Designing a nanobody against a KilA-N domain-containing protein

The target is a KilA-N domain-containing protein from Alteromonadales, with this sequence: MKNITLTFNNITATVYPNEDGMYDLNDIHRAFKLQKTKQPGQWRDSAKAFFENEGKIASVNLGRRGSQTLATQEALYAYAMWCDVEFYMVVVNAFTALTNGGH

The starting nanobody, numbered sequentially along its chain, is: QVQLVESGGRLVQTGGSLRLSCAASGDTFGVSAYGWFRQAPGKEREFVAAIFVNSGITYYADSVAGRFTISRDNAKNTVALQMNSLKPEDTAIYYCAALEGDSYDDEYDYWGQGTQVTVSS

Predicted starting complex, target first:
């Protein structure tokens, strides 16, 4: 199970995947105070379409708690790049540190 | 309708620890996140920590990261804030808050009455 700890926009969070190895993009967006125009539901580029077709993105309706867009690590990278290139680098570096730390 | 009641605020010395608790009651089914905010005299209320109900993700203001830990006990419908390595600048009234749904408005929907934390030097 790959969890990462990130600091961005003066917020520090540890992000965990669910049982299927997927990350909640909506919670990530809110936690790190990403721009309102970059909500997961507004993401509609060719990268998103590609990852949806590959089964790397899922949408879940939680009723009164709203909806979730779930993404594998690869799709999370694409979402982060769409949001903000600095945020993208923070995410990539956190995952890279897990691999390169020899653990 | 969600009611939130904080407890545990008191006077502590610099370097000390304190655990705050927040009891949630009422119609909590639609709550998507719980958070702690604080307000010092003459200052605006600021975000401290939050936890998402579904993912369990916790997040913290940079000023408290590594010192404070938010947790949730779903069986008792309570949210806790463990505060370690306390500093005088942590002195404030601490508020528990709850967010309903996936609204991106700027404020949480429900608020407690607050509990005073005072850190003496």
């Amino acid at each position: 199970m790959k969890n990462i700890t990130l600091t961005f926009n003066n917020i520090t969070a540890t992000v965990y995947p669910n049982e299927d190895g997927m990350y909640d993009l909506n919670d990530i967006h809110r936690a790190f105070k990403l721009q309102k125009t970059k909500q997961p539901g507004q993401w509609r580029d060719s990268a998103k379409a590609f990852f949806e077709n590959e089964g790397k993105i899922a949408s879940v309706n939680l009723g009164r708690r709203g909806s979730q867009t779930l993404a594998t690590q690869e799709a999370l990278y694409a979402y982060a790049m769409w949001c903000d290139v600095e945020f993208y680098m923070v995410v990539v570096n956190a995952f890279t540190a897990l691999t390169n730390g020899g653990h | 309708q969600v009611q939130l009641v904080e407890s545990g605020g008191r006077l502590v010395q610099t370097g000390g620890s304190l655990r705050l608790s927040c009891a949630a009651s009422g119609d909590t089914f639609g709550v998507s996140a719980y958070g702690w905010f604080r307000q010092a005299p003459g200052k605006e209320r600021e975000f401290v920590a939050a936890i998402f109900v579904n993912s369990g993700i916790t997040y913290y203001a940079d000023s408290v990261a590594g010192r404070f830990t938010i947790s949730r006990d779903n069986a008792k419908n309570t949210v806790a804030l463990q505060m370690n390595s306390l500093k005088p600048e942590d002195t404030a009234i601490y508020y528990c808050a709850a967010l309903e749904g996936d609204s991106y408005d700027d404020e949480y929907d429900y608020w407690g009455q607050g509990t005073q934390v005072t850190v003496s030097s």

All the structures and binding effects here are computed estimates, and it would take experiments to confirm them.

We begin with I57V in CDR2, which is strongly disfavored by the calculation. In the starting design, our template, I57 rests against the target's V15 and D27. Valine is just one carbon shorter, yet the variant can no longer be placed reliably on the target. That suggests this spot needs the full reach of isoleucine.

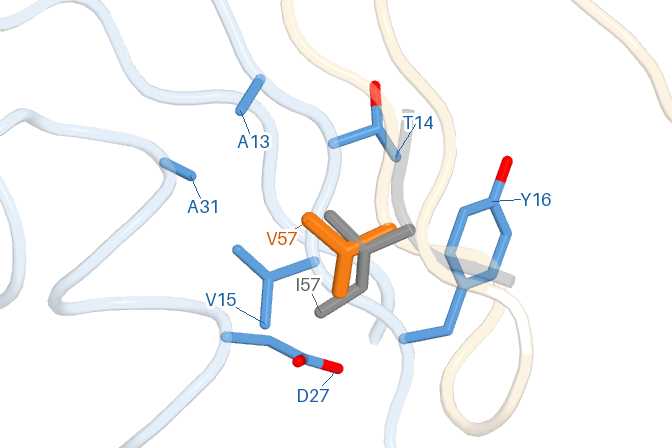
The I57V change near the target's V15 and D27, with the old side chain in gray, the new one in orange and target residues in blue. Only one of the repeated predictions is pictured each time, with dashes for its possible hydrogen bonds; only those that persist from model to model count as bonds in the text.

Next door, T58I comes out behind in the prediction. The threonine only grazes the target strand from T12 to T14. With isoleucine, the backbone here hydrogen-bonds to that of T14, and the binder's N54 settles against the target's L62. These apparent gains don't explain the result, and we keep threonine.

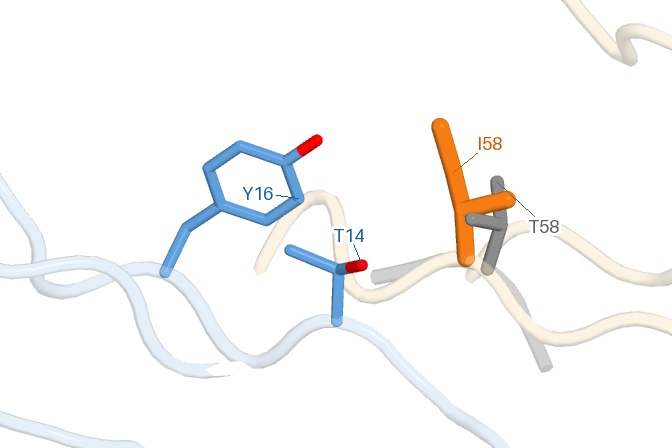
T58I beside the target's T14 and Y16.

Still in CDR2, F52R is computed to be highly unfavorable. The phenylalanine lies against the target's helical residues D27, R30 and A31, and with arginine no dependable pose emerges. The likely problem is that we trade a flat, nonpolar ring for a flexible positive side chain right beside the target's own R30.

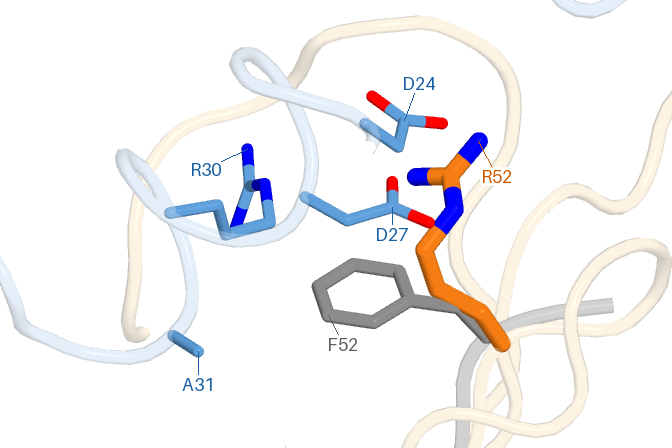
F52R laid onto the template's pose, with the target's D27, R30 and A31.

Now take G30Q in CDR1 together with Y104S in CDR3. The pair falls far behind in the prediction. G30 only brushes the target's R64 and R65, while Y104 covers the target's H29, R30 and Q39. The variant has no trustworthy pose. Losing the ring could matter, as could adding a side chain at the glycine, and we can't separate the two.

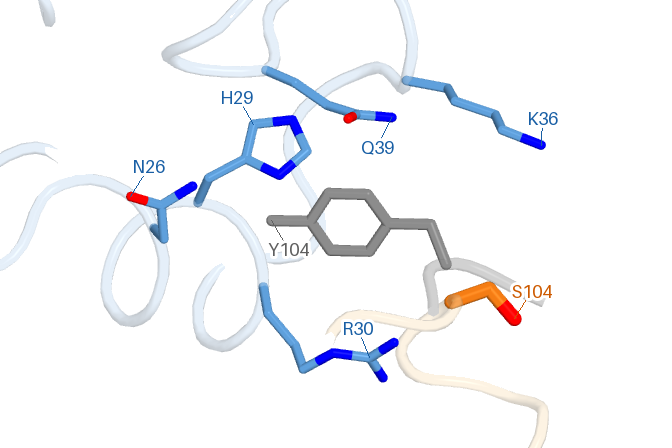
Y104S laid onto the template's pose, near the target's H29, R30 and Q39.

The following step pairs the binder changes D27Y and D102I, and is computed to be unfavorable. The binder's D27, in CDR1, forms a salt bridge with the target's R64, whereas tyrosine merely leans on that arginine. D102, in CDR3, touches the target's G66 and hydrogen-bonds to the backbone of S67, whereas isoleucine sits against R65. Both changes remove negative charge near an arginine-bearing loop, so either could be costly.

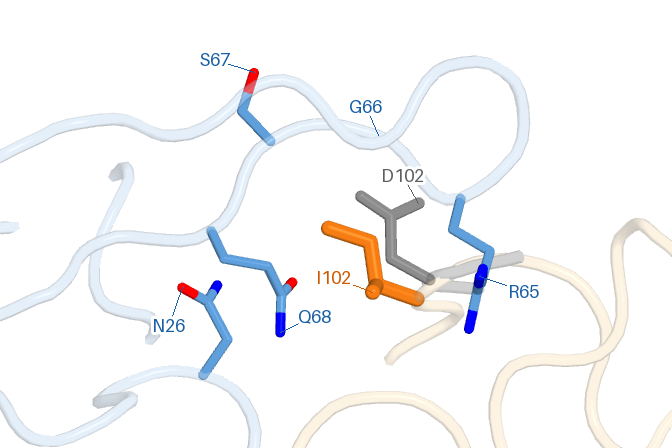
D102I alongside the target's R65, G66 and S67.

G30L with D102T is disfavored by the calculation. Leucine reaches the target's R64, but threonine gives up the hydrogen bond to S67 and makes only faint contact. Elsewhere, the binder's D27 loses its salt bridge to R64, F29 its backbone hydrogen bond to R65, and A65 its contact with the target's T12. One reading is that the new bulk disturbs CDR1, though the changes aren't isolated.

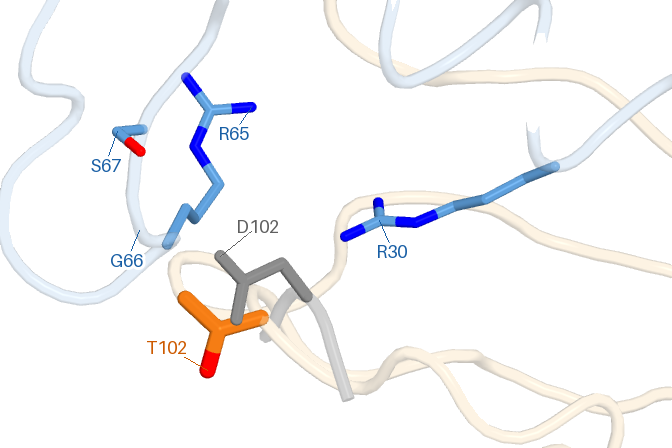
D102T with the target's R65, G66 and S67.

F29H, in CDR1, is computed to be roughly neutral, so the template stays. Phenylalanine and histidine make the same hydrogen bond to the target's R65. It comes from the binder's backbone, which probably explains why this swap matters so little.

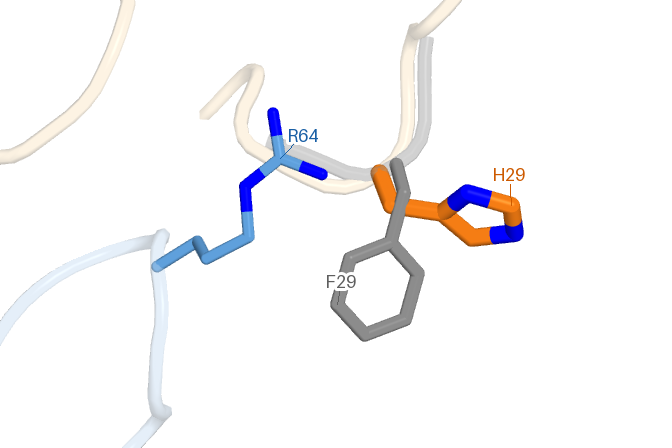
F29H next to the target's R64.

Combining F29S with G30I gives a design that comes out behind in the prediction. Serine keeps the backbone hydrogen bond to the target's R65, and isoleucine adds contact with R64, so the contacts show no obvious cause. Every replacement of the binder's G30 so far belongs to a losing pair. That hints that the loop needs glycine's flexibility, without proving it.

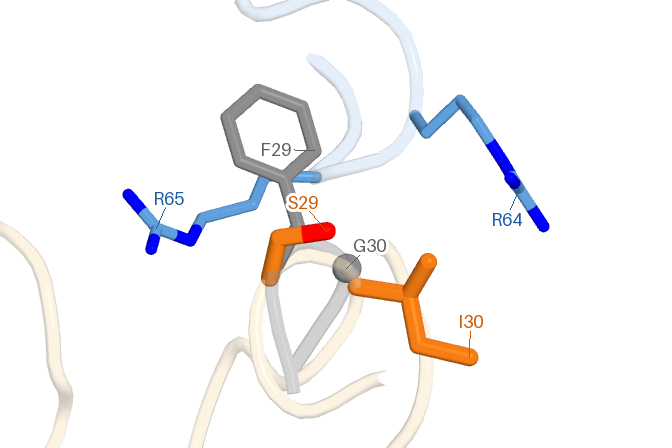
F29S and G30I facing the target's R64 and R65.

Then we have V31S with Y104Q, and this pair is favored by the calculation. Serine preserves valine's backbone hydrogen bond to the target's R65. Glutamine gives up tyrosine's packing on the target's H29 and R30, but hydrogen-bonds to H29 and stays against Q39.

The surroundings shift too. The binder's N54 trades a hydrogen bond to R65 for contact with L62, the backbone of G56 bonds to the target's Y16, and E100 loses its salt bridge to R64. Glutamine may suit this polar patch by combining reach with hydrogen bonding, but the credit belongs to the pair. Both changes enter the template.

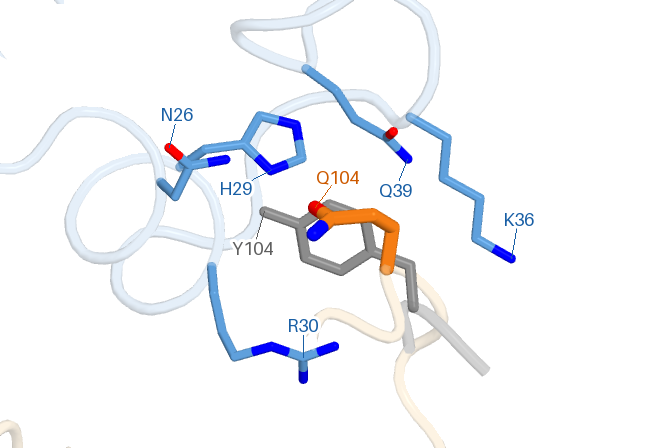
Y104Q among the target's H29, R30 and Q39.

On this new template, F29H with L99I is computed to be very unfavorable. F29 now touches the target's R64 as well as bonding to R65, and L99, in CDR3, lies against the target's R30. The variant cannot be positioned with any certainty. Since F29H was tolerated before, suspicion falls on isoleucine, which branches closer to the backbone than leucine does. But the template has changed, so that remains an inference.

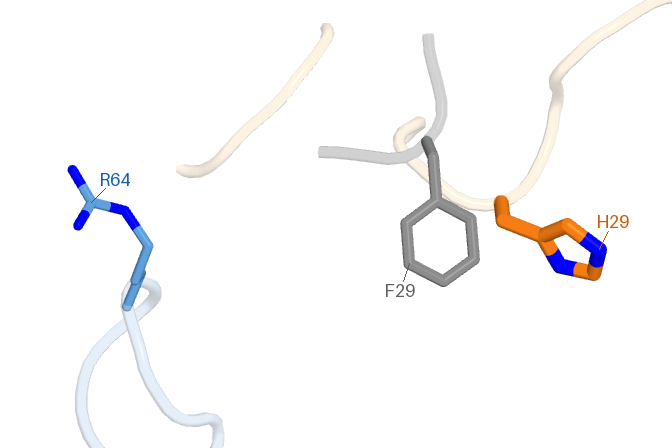
F29H shown with the target's R64.

The single binder change D27N comes out far behind in the prediction. Aspartate makes the salt bridge to the target's R64, and with asparagine the complex has no reliable arrangement. The two side chains are nearly the same size, so this points to the negative charge as the thing that matters.

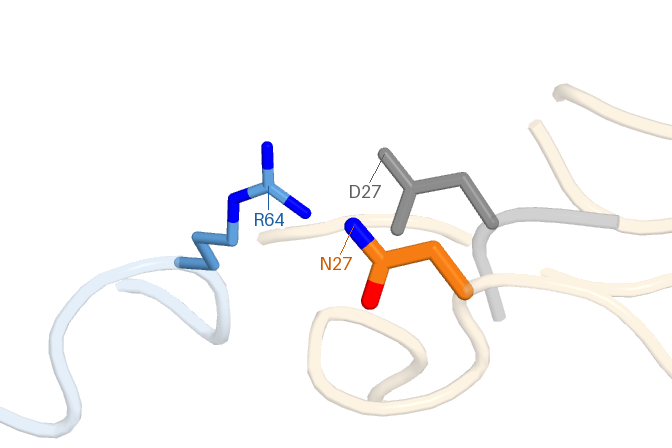
The binder's D27N change opposite the target's R64.

In CDR3, Y108F is computed to be favorable. The change removes only a hydroxyl group, and both rings make just glancing contact with the target's R30. The contacts offer no explanation for the gain. We carry F108 forward in the template.

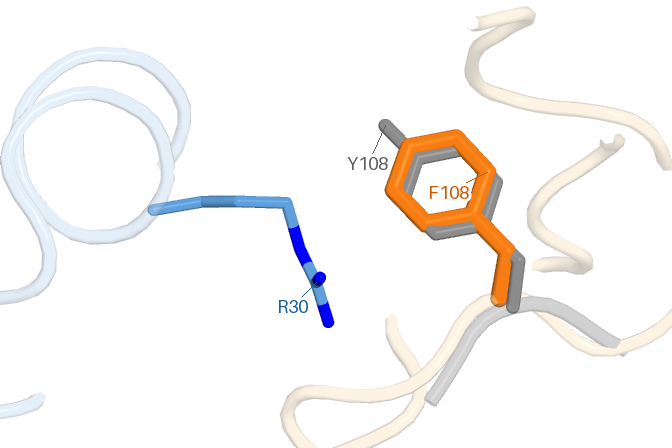
Y108F near the target's R30.

F52R returns, this time with N54E, and the calculation strongly disfavors the combination. In the template, F52 covers the target's D27, R30 and A31, and N54 rests on L62. The variant yields no convincing pose. F52R did the same by itself earlier, so we learn little about the glutamate, except that it doesn't rescue the arginine.

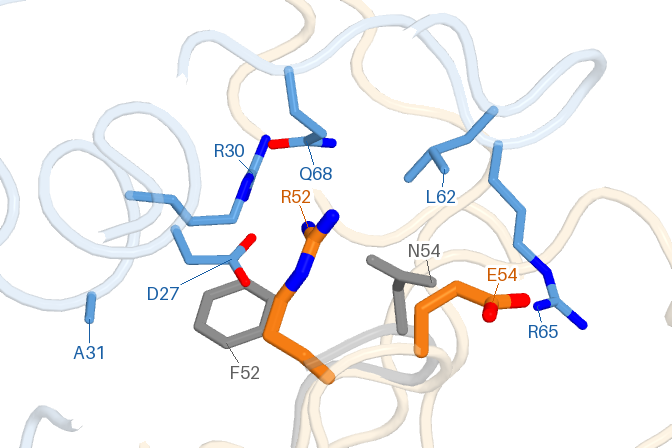
F52R and N54E laid onto the template's pose, with the target's D27, R30, A31 and L62.

The binder changes D27Q and V53D together land far behind in the prediction. The template has the D27 salt bridge to the target's R64, and V53 against R65, while the variant has no well-defined placement. Aspartate beside R65 might sound attractive, but it comes with the loss of the charge at position 27. After D27N, that loss could be explanation enough.

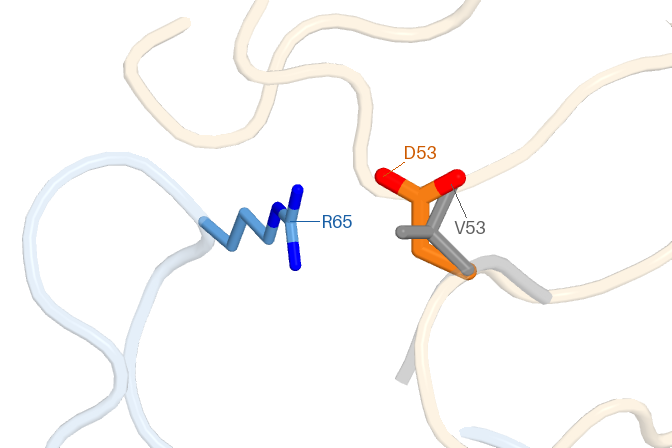
V53D laid onto the template's pose beside the target's R65.

V53Y with G101R is computed to be strongly unfavorable. Tyrosine loses valine's contact with the target's R65 and finds no lasting partner. Where G101 only skimmed the target's R64 to G66, arginine lies against R65 and makes a backbone hydrogen bond to R30. The binder's F29 gains contact with R65, and its S55 with the target's D24 and D27.

Meanwhile, in the framework, F47 lets go of the target's I11, and D62 loses both its packing and its backbone hydrogen bond with N10. Perhaps the bulkier side chains, one adding positive charge among arginines, shift the nanobody away from that edge.

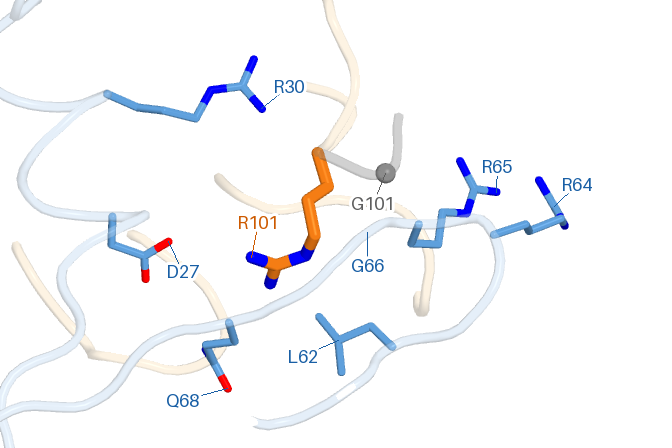
G101R among the target's R30, R64, R65 and G66.

Now consider F29E with D106E, which comes out ahead in the prediction. Glutamate 29 gives up the ring's contact with the target's R64 but retains the backbone hydrogen bond to R65. In CDR3, D106 grazes the target's R30, and the longer glutamate also just reaches K33. Neither forms a salt bridge. A general attraction to these positive residues is plausible, though we can't say which change helps. Both join the template.

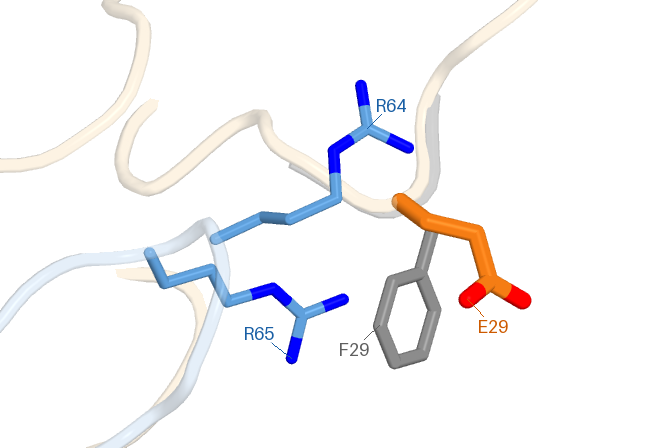
F29E near the target's R64 and R65.

That gives us the best design of the run, carrying F29E, V31S, Y104Q, D106E and Y108F. It is strongly favored over the start by the calculation, and its interface is modelled with confidence.

Its sequence is: QVQLVESGGRLVQTGGSLRLSCAASGDTEGSSAYGWFRQAPGKEREFVAAIFVNSGITYYADSVAGRFTISRDNAKNTVALQMNSLKPEDTAIYYCAALEGDSQDEEFDYWGQGTQVTVSS

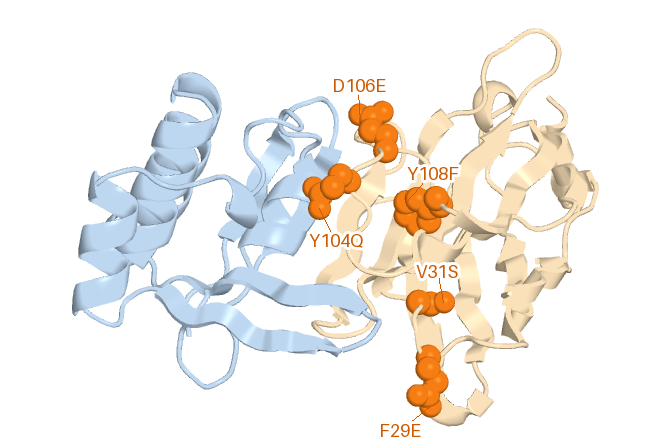
The whole final complex, with the target in pale blue, the binder in pale orange and the side chains that differ from the start as orange spheres.

So what does this target want? The predictions favor meeting its arginine-bearing loop with negative charge, above all the binder's D27 against R64. Binder positions 29 and 31 hold R65 through their backbones, and glutamate and serine suit them in the best design. In CDR2, the predictions favor the F52 ring against the target's D27, R30 and A31, and the full length of I57, which ends up against V15 and Y16.

The modelled interface also runs along the target's N10 to A13, held by nonpolar contacts from the binder's F47 and Y59 and backbone hydrogen bonds from Y60 and D62. In CDR3, the favored design keeps L99 on the target's R30 and D102 by G66, with Q104 now hydrogen-bonding to Q39 and D105 forming a salt bridge with K36. It has glutamate at 106 and phenylalanine at 108, both at the fringe.

The calculations argue against neutralizing the binder's D27, shortening I57, or putting arginine at 52 or isoleucine at 58. More tentatively, since these changes came in pairs, they favor keeping G30 and G101 as glycines and leaving V53, L99 and D102 alone. And an added contact is no guarantee, since several variants gain one and still come out behind in the prediction.